Researcher: The target is the glycine cleavage system H protein from Pseudomonadota: MNAPADLKYTNTHAWLEDMGDNKYRVGITDYAQDELGDIVYVEPPEVDKQYAQIEECAVVESVKSTSDIYCPLSGVVVEINPALEDSPEIINTEPYSDGWIFILKASDISEMDELIDADEYSALIEEG

The starting design is a 64-residue minibinder: SREEQRERDARILKGFKNIFKILRKLYRENPGDPRVQEIIKPLIEIAREGLRIFLEEIRERERQ

The two are predicted to dock like this:
Amino acid sequence: MNAPADLKYTNTHAWLEDMGDNKYRVGITDYAQDELGDIVYVEPPEVDKQYAQIEECAVVESVKSTSDIYCPLSGVVVEINPALEDSPEIINTEPYSDGWIFILKASDISEMDELIDADEYSALIEEG
Amino acid sequence: SREEQRERDARILKGFKNIFKILRKLYRENPGDPRVQEIIKPLIEIAREGLRIFLEEIRERERQ
């Protein structure tokens, strides 16, 4: 699935959707879920906890490996996706929609300068 | 029946998901005990290998 043009991305394969009010919905890309294989458990971040940019904040367990998810911006987690507790495979089937993992209230918007757009992300995963 | 087999497969898969949930919880809740951490990590890998084998078996059955 092509990376949606209206999202921002990290080089660690997270996507961010701007929800307004410095809130961002965060998940992992289609490329990332495909590399991981079937996802069987998500350890979400803690609601109301602050994380720094690039700090490990969640864990995905798949048939292939345990993988950390790195927080894309410094901020406070305000919501986690409740569907992933029983149905983590939604990340495999709907990575850019129902497969979101958490919503983050960003504390330092200047950190957006470290993120990349869809064209840059697509070039990243194609060049390997 | 095929329906009964699919229901059994679903229950086994849920069992694996619960195993990962329990092991990750124990790992997360015991950060100051390296013996717990050293035990839990390989148990996660054992559960992963079992799950991989189980899913491969299901896929093989569905190909026939």

Where do they meet?

Modeller: Two binder helices lie across the target's strands and neighbouring loops. On the first, Phe20, Lys21 and Arg24 gather around target Tyr41, while Lys17 and Arg28 pair with target Glu89 and Glu43. On the second, Arg48 runs along target Glu61 to Thr66, Leu51 covers target Val40 and Val63, and Leu55 and Arg59 meet target Asp38. However plausible, all these structures and binding outcomes are computed, not measured.

Researcher: Is a mutant with alanine in place of Ile22, histidine in place of Arg24 and alanine in place of Leu51 an upgrade or a downgrade?

Modeller: A predicted upgrade, so it becomes the baseline, the design we build on. His24 gives up salt bridges to target Glu43 and Glu61, but still rests against Tyr41 and hydrogen-bonds to Glu61. Ala51 only grazes the target valines, position 22 makes no lasting contact, and binder Arg52 now reaches target Val63. No single substitution can take the credit.

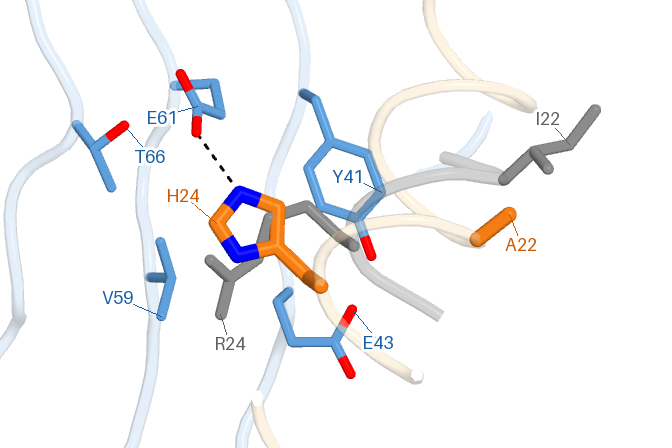
Histidine in place of Arg24 and alanine in place of Ile22, old side chains gray and new orange, with target Tyr41, Glu43 and Glu61 blue. These views use one predicted model apiece and draw its polar contacts as dashes; some don't hold up in repeat predictions, and the text doesn't count them.

Researcher: Tell me whether phenylalanine in place of Ile44 and asparagine in place of Arg48 improve affinity.

Modeller: No, predicted affinity drops sharply, and no reliable binding arrangement emerges. Arg48 forms a salt bridge with target Glu61 and hydrogen bonds to Thr66 and the Ser62 backbone. Short, neutral asparagine probably cannot span that stretch, and phenylalanine may crowd it.

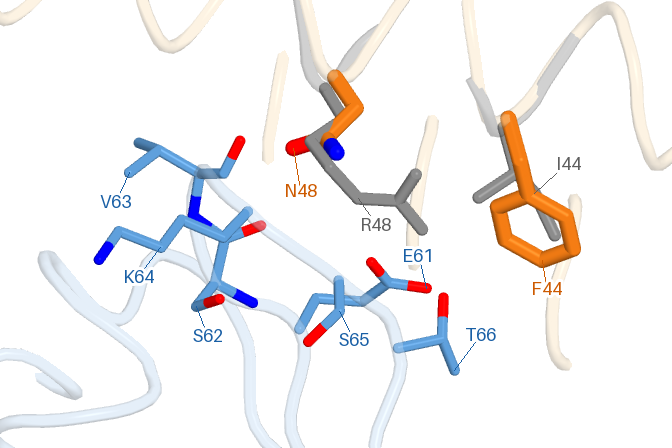
Asparagine in place of Arg48 and phenylalanine in place of Ile44, overlaid on the baseline pose by target Glu61 to Thr66.

Researcher: Estimate whether glutamate in place of Arg48 and glutamine in place of Arg52 improve, impair or maintain binding.

Modeller: They likely impair it severely, leaving the pose uncertain. Glutamate would put a negative charge beside target Glu61, plausibly turning attraction into repulsion. Binder Arg52's contact with target Val63 is also at risk.

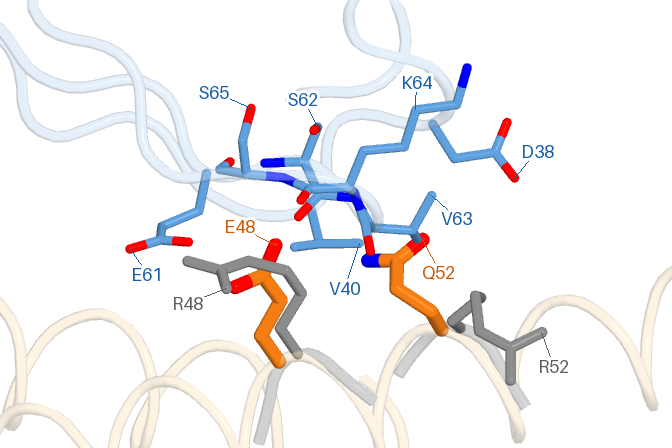
Glutamate in place of Arg48 and glutamine in place of Arg52, overlaid by target Glu61 and Val63.

Researcher: Is binding preserved, improved or reduced with glutamine in place of Lys21 and tryptophan in place of Arg48?

Modeller: Greatly reduced in the prediction, with no dependable complex. Tryptophan offers bulk but no charge for target Glu61, and glutamine may not reproduce lysine's packing against target Tyr41.

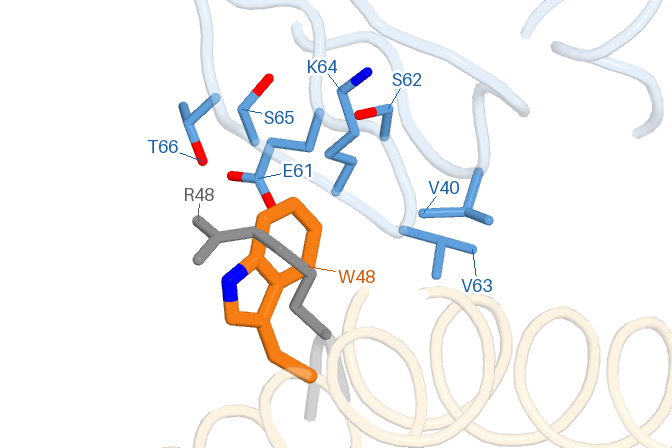
Tryptophan in place of Arg48, with target Glu61 to Thr66.

Researcher: Is it true that arginine in place of Lys17, methionine in place of Ile19 and alanine in place of Arg63 leave binding unaffected?

Modeller: No, predicted binding rises, and all three join the baseline. Lys17 touches target Pro88 and hydrogen-bonds to the Asp86 backbone. Arginine, with its broad array of hydrogen-bond donors, keeps both and adds a salt bridge to target Asp86, a bond to the Glu85 backbone and packing against Val40 and Tyr41. That may explain the gain, though the two substitutions outside the interface could contribute.

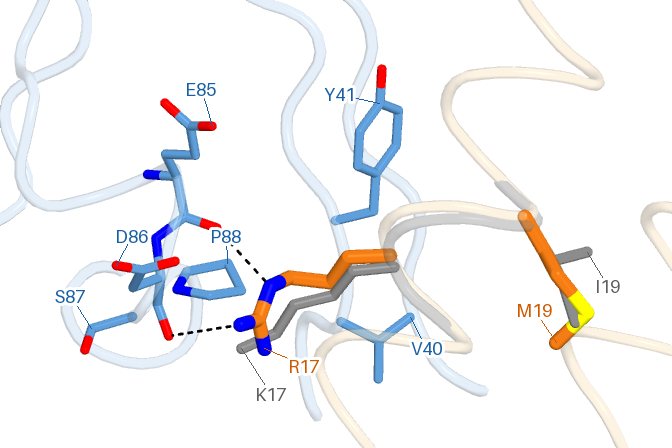
Arginine in place of Lys17 and methionine in place of Ile19, with target Glu85, Asp86 and Pro88.

Researcher: Do tyrosine in place of Phe20 and glutamine in place of Arg52 give stronger binding than the baseline?

Modeller: No, modelled binding weakens greatly, and the binder cannot be placed with confidence. Phe20 nestles against target Val40, Tyr41 and Glu61, where an extra hydroxyl may not fit. Losing Arg52 from beside target Val63 could also matter.

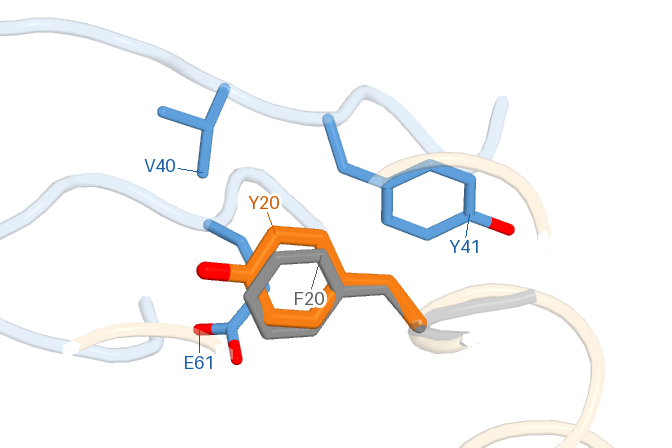
Tyrosine in place of Phe20, overlaid by target Val40, Tyr41 and Glu61.

Researcher: Is lysine in place of Ala51, with tyrosine in place of Arg59, an upgrade or a downgrade?

Modeller: A large predicted downgrade, without a trustworthy pose. Lysine would bring a long, charged chain up to the target's hydrophobic Val40, and tyrosine cannot keep the salt bridge to target Asp38.

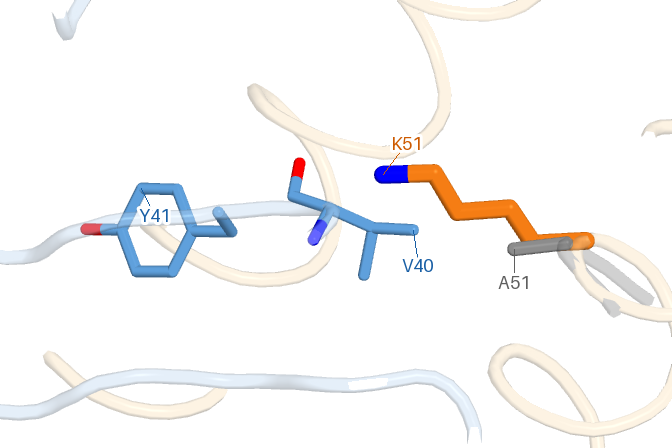
Lysine in place of Ala51, overlaid by target Val40 and Tyr41.

Researcher: Tell me whether lysine in place of Tyr27 and glutamate in place of the binder's Lys41 improve affinity.

Modeller: Yes, computed affinity improves, and both enter the baseline. Neither position steadily touches the target before or after, so the contacts do not explain it.

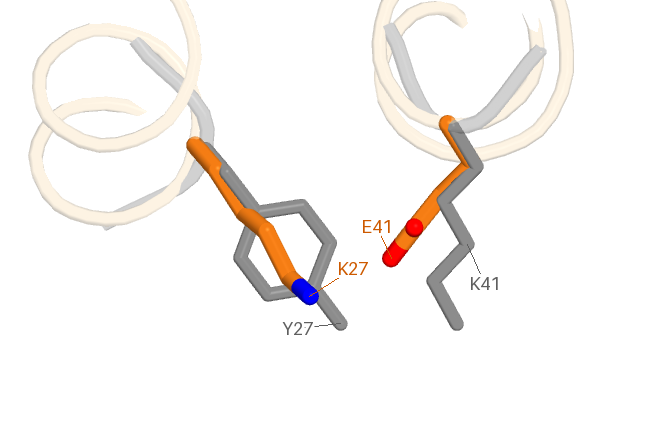
Lysine in place of Tyr27 and glutamate in place of Lys41, with no target residue near enough to draw.

Researcher: Estimate the effect of methionine in place of Lys21, lysine in place of Arg48 and tyrosine in place of Arg59.

Modeller: They likely impair binding badly, and the pose is unresolved. Lysine keeps the charge but lacks the forked tip with which arginine can engage target Glu61 and Thr66 together. Charge alone may be insufficient, although this mutant also removes the bridge to target Asp38 and alters a neighbour of target Tyr41.

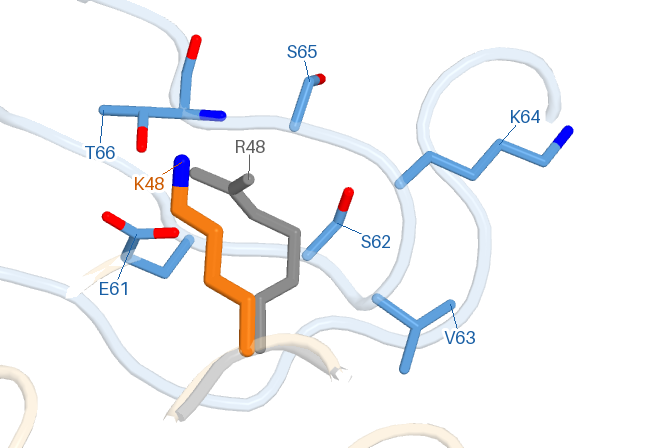
Lysine in place of Arg48, overlaid by target Glu61 to Thr66.

Researcher: Is binding preserved, improved or reduced with leucine in place of His24, asparagine in place of Arg28 and threonine in place of Arg48?

Modeller: It is predicted to be much reduced. Leucine packs against target Tyr41, Val59 and Glu61 but loses the hydrogen bond. Asparagine lets go of target Glu43, and threonine retains only target Val63 and Lys64. Binder Arg17 also loses its bridge to target Asp86. Packing apparently cannot make up for these polar links.

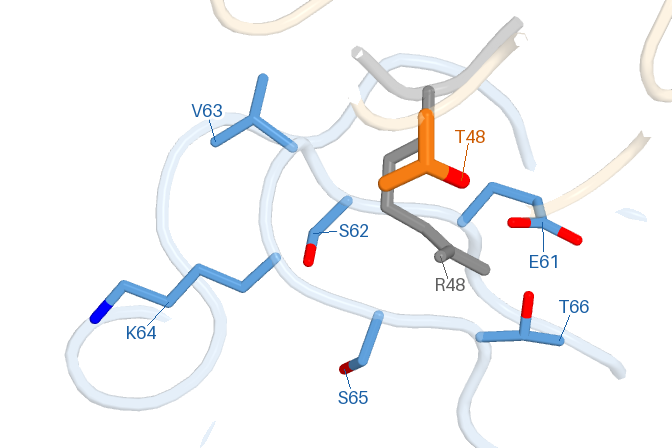
Threonine in place of Arg48, with target Glu61 to Thr66.

Researcher: Would asparagine in place of Arg17, leucine in place of Ala51 and histidine in place of Arg59 leave binding unaffected?

Modeller: No, expected binding falls steeply. Asn17 bonds to the target's Val40 backbone but abandons Glu85, Asp86 and Pro88, while His59 loses target Asp38. Leucine regains target Val40 and Val63, yet binder Arg48, Arg52 and Leu55 each lose packing, suggesting the second helix sits less snugly.

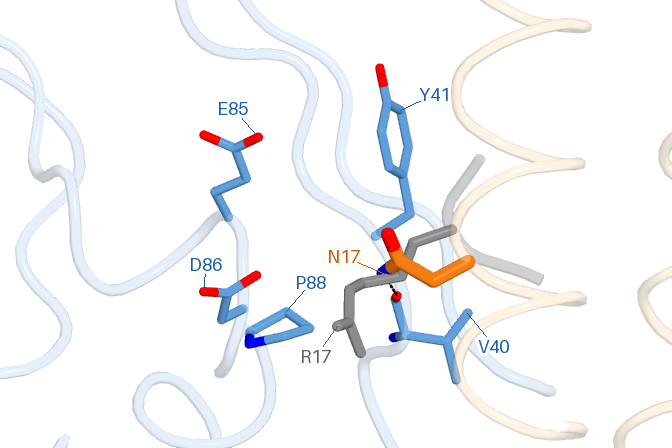
Asparagine in place of Arg17, with target Val40, Glu85, Asp86 and Pro88.

Researcher: Do glutamine in place of Phe20, tryptophan in place of Lys21 and tryptophan in place of Ile44 strengthen binding?

Modeller: No, predicted binding is far weaker, with no convincing fit. Glutamine removes the aromatic ring lying against target Val40 and Tyr41, and the two tryptophans may be too bulky.

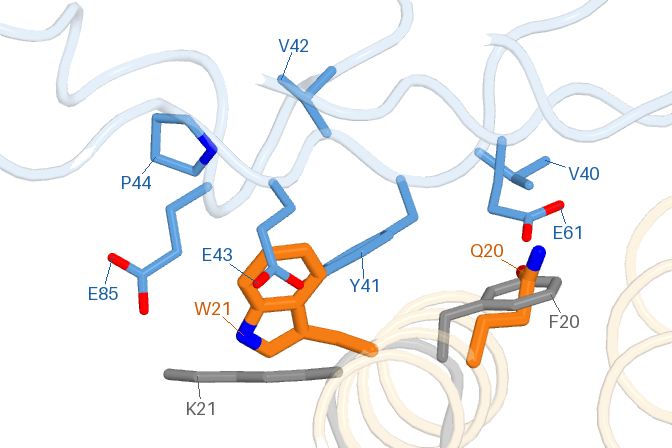
Tryptophan in place of Lys21 and glutamine in place of Phe20, overlaid by target Val40, Tyr41 and Glu61.

Researcher: Are valine in place of Arg28, asparagine in place of Arg48 and leucine in place of Arg52 an upgrade or a downgrade?

Modeller: A major computed downgrade, and the placement is doubtful. These arginines meet target Glu43, Glu61 and Val63, respectively. Removing so much positive charge probably suits this acidic surface poorly.

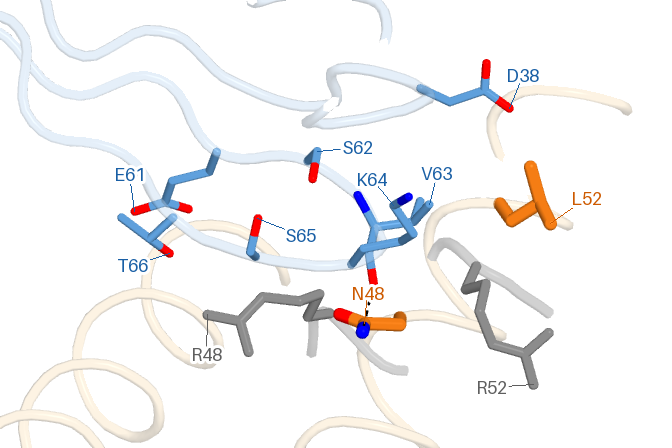
Asparagine in place of Arg48 and leucine in place of Arg52, with target Glu61 to Thr66.

Researcher: Tell me whether valine in place of Arg17 and tryptophan in place of Phe20 improve affinity.

Modeller: No, modelled affinity drops heavily, with no settled pose. Valine's side chain cannot hydrogen-bond to target Glu85 or Asp86, and tryptophan may overfill the space by target Val40 and Tyr41.

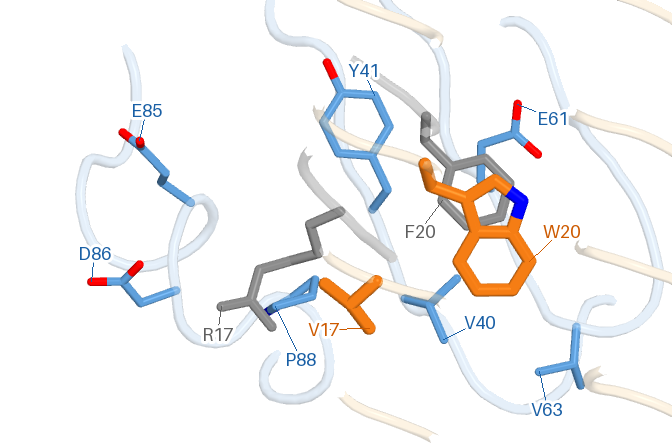
Valine in place of Arg17 and tryptophan in place of Phe20, with target Val40, Tyr41 and Asp86.

Researcher: Estimate the effect of phenylalanine in place of both Lys21 and Arg28, with asparagine in place of Arg48.

Modeller: They likely impair binding greatly, leaving no credible arrangement. A ring at position 21 might still lie against target Tyr41, but the other replacements cannot form the salt bridges to target Glu43 and Glu61.

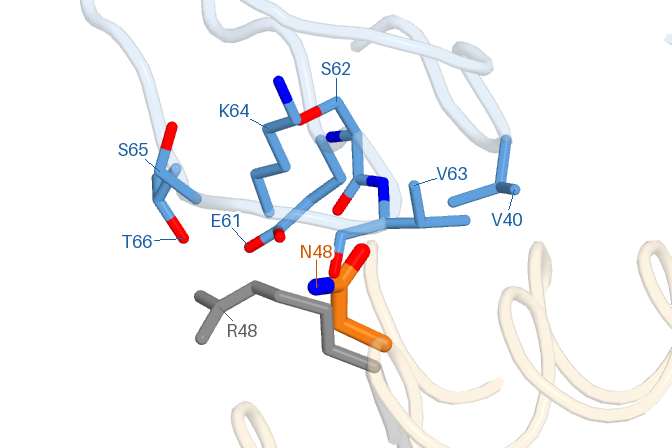
Asparagine in place of Arg48, overlaid by target Glu61 to Thr66.

Researcher: Is binding preserved, improved or reduced with alanine in place of Leu13 and histidine in place of Phe54?

Modeller: Improved in the prediction, so both join the baseline. Neither position holds a target contact before or after. Target Val40 now packs against binder Ala51 instead of Arg17, a small shift that does not clearly explain the gain.

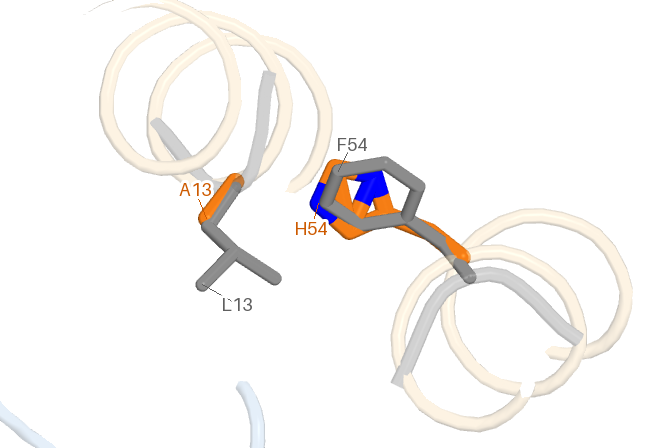
Alanine in place of Leu13 and histidine in place of Phe54, with no target residue near enough to draw.

Researcher: Is it true that glutamine in place of Arg17 and glutamate in place of Arg59 leave binding unaffected?

Modeller: No, predicted binding drops, though less than in the other losses. Gln17 merely brushes the target around Asp86, and Glu59 sets a like charge near target Asp38. Binder Lys14 picks up salt bridges to target Glu85 and Asp86, perhaps softening the loss.

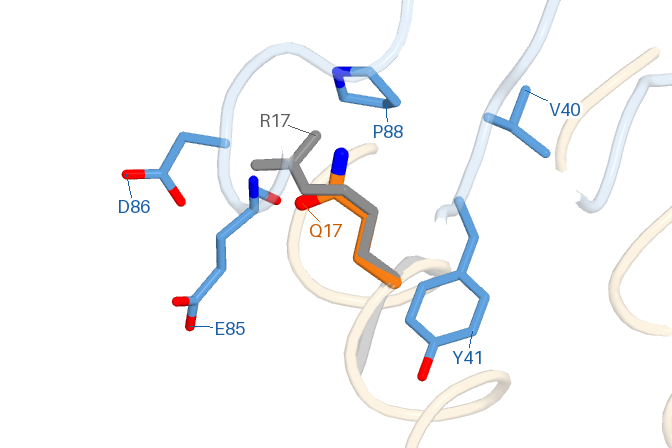
Glutamine in place of Arg17, with target Glu85, Asp86 and Pro88.

Researcher: Which design comes out best overall?

Modeller: The baseline that gains Ala13 and His54, predicted to bind far better than the start. It also carries Arg17, Met19, Ala22, His24, Lys27, Glu41, Ala51 and Ala63: SREEQRERDARIAKGFRNMFKALHKLKRENPGDPRVQEIIEPLIEIAREGARIHLEEIREREAQ

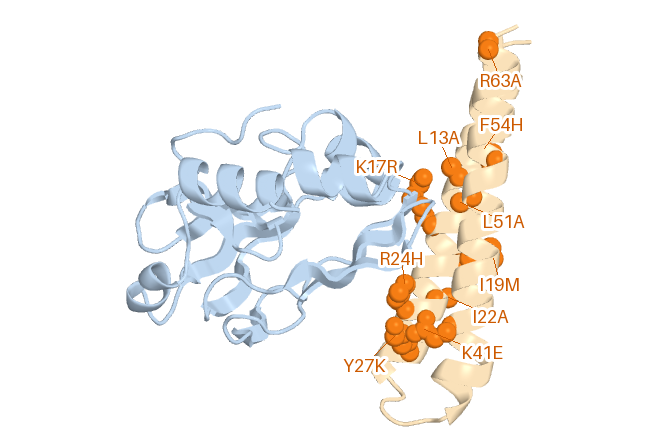
The final complex, target pale blue and binder pale orange, with side chains that differ from the start as orange spheres.

Researcher: What does this target want from a binder?

Modeller: The predictions favor arginines facing its acidic residues: binder Arg48 along target Glu61 to Thr66, Arg17 at target Asp86 and the nearby backbone, Arg28 at target Glu43 and Arg59 at target Asp38. Between them, they favor Phe20, Lys21 and a hydrogen-bonding His24 around target Tyr41, with a small Ala51 against target Val40. Binder Arg52 and Leu55 add packing at target Val63 and Asp38.

They disfavor every mutant that replaces Arg48 or Phe20, even with similar residues, and those that put short neutral chains at position 17 or remove the positive charge at 28 or 59. Substitutions always come in groups here, so each individual preference is an inference. On that evidence, keep the central ring and the arginines' reach, avoid acids opposite the target's acids, and consider positions outside the interface too.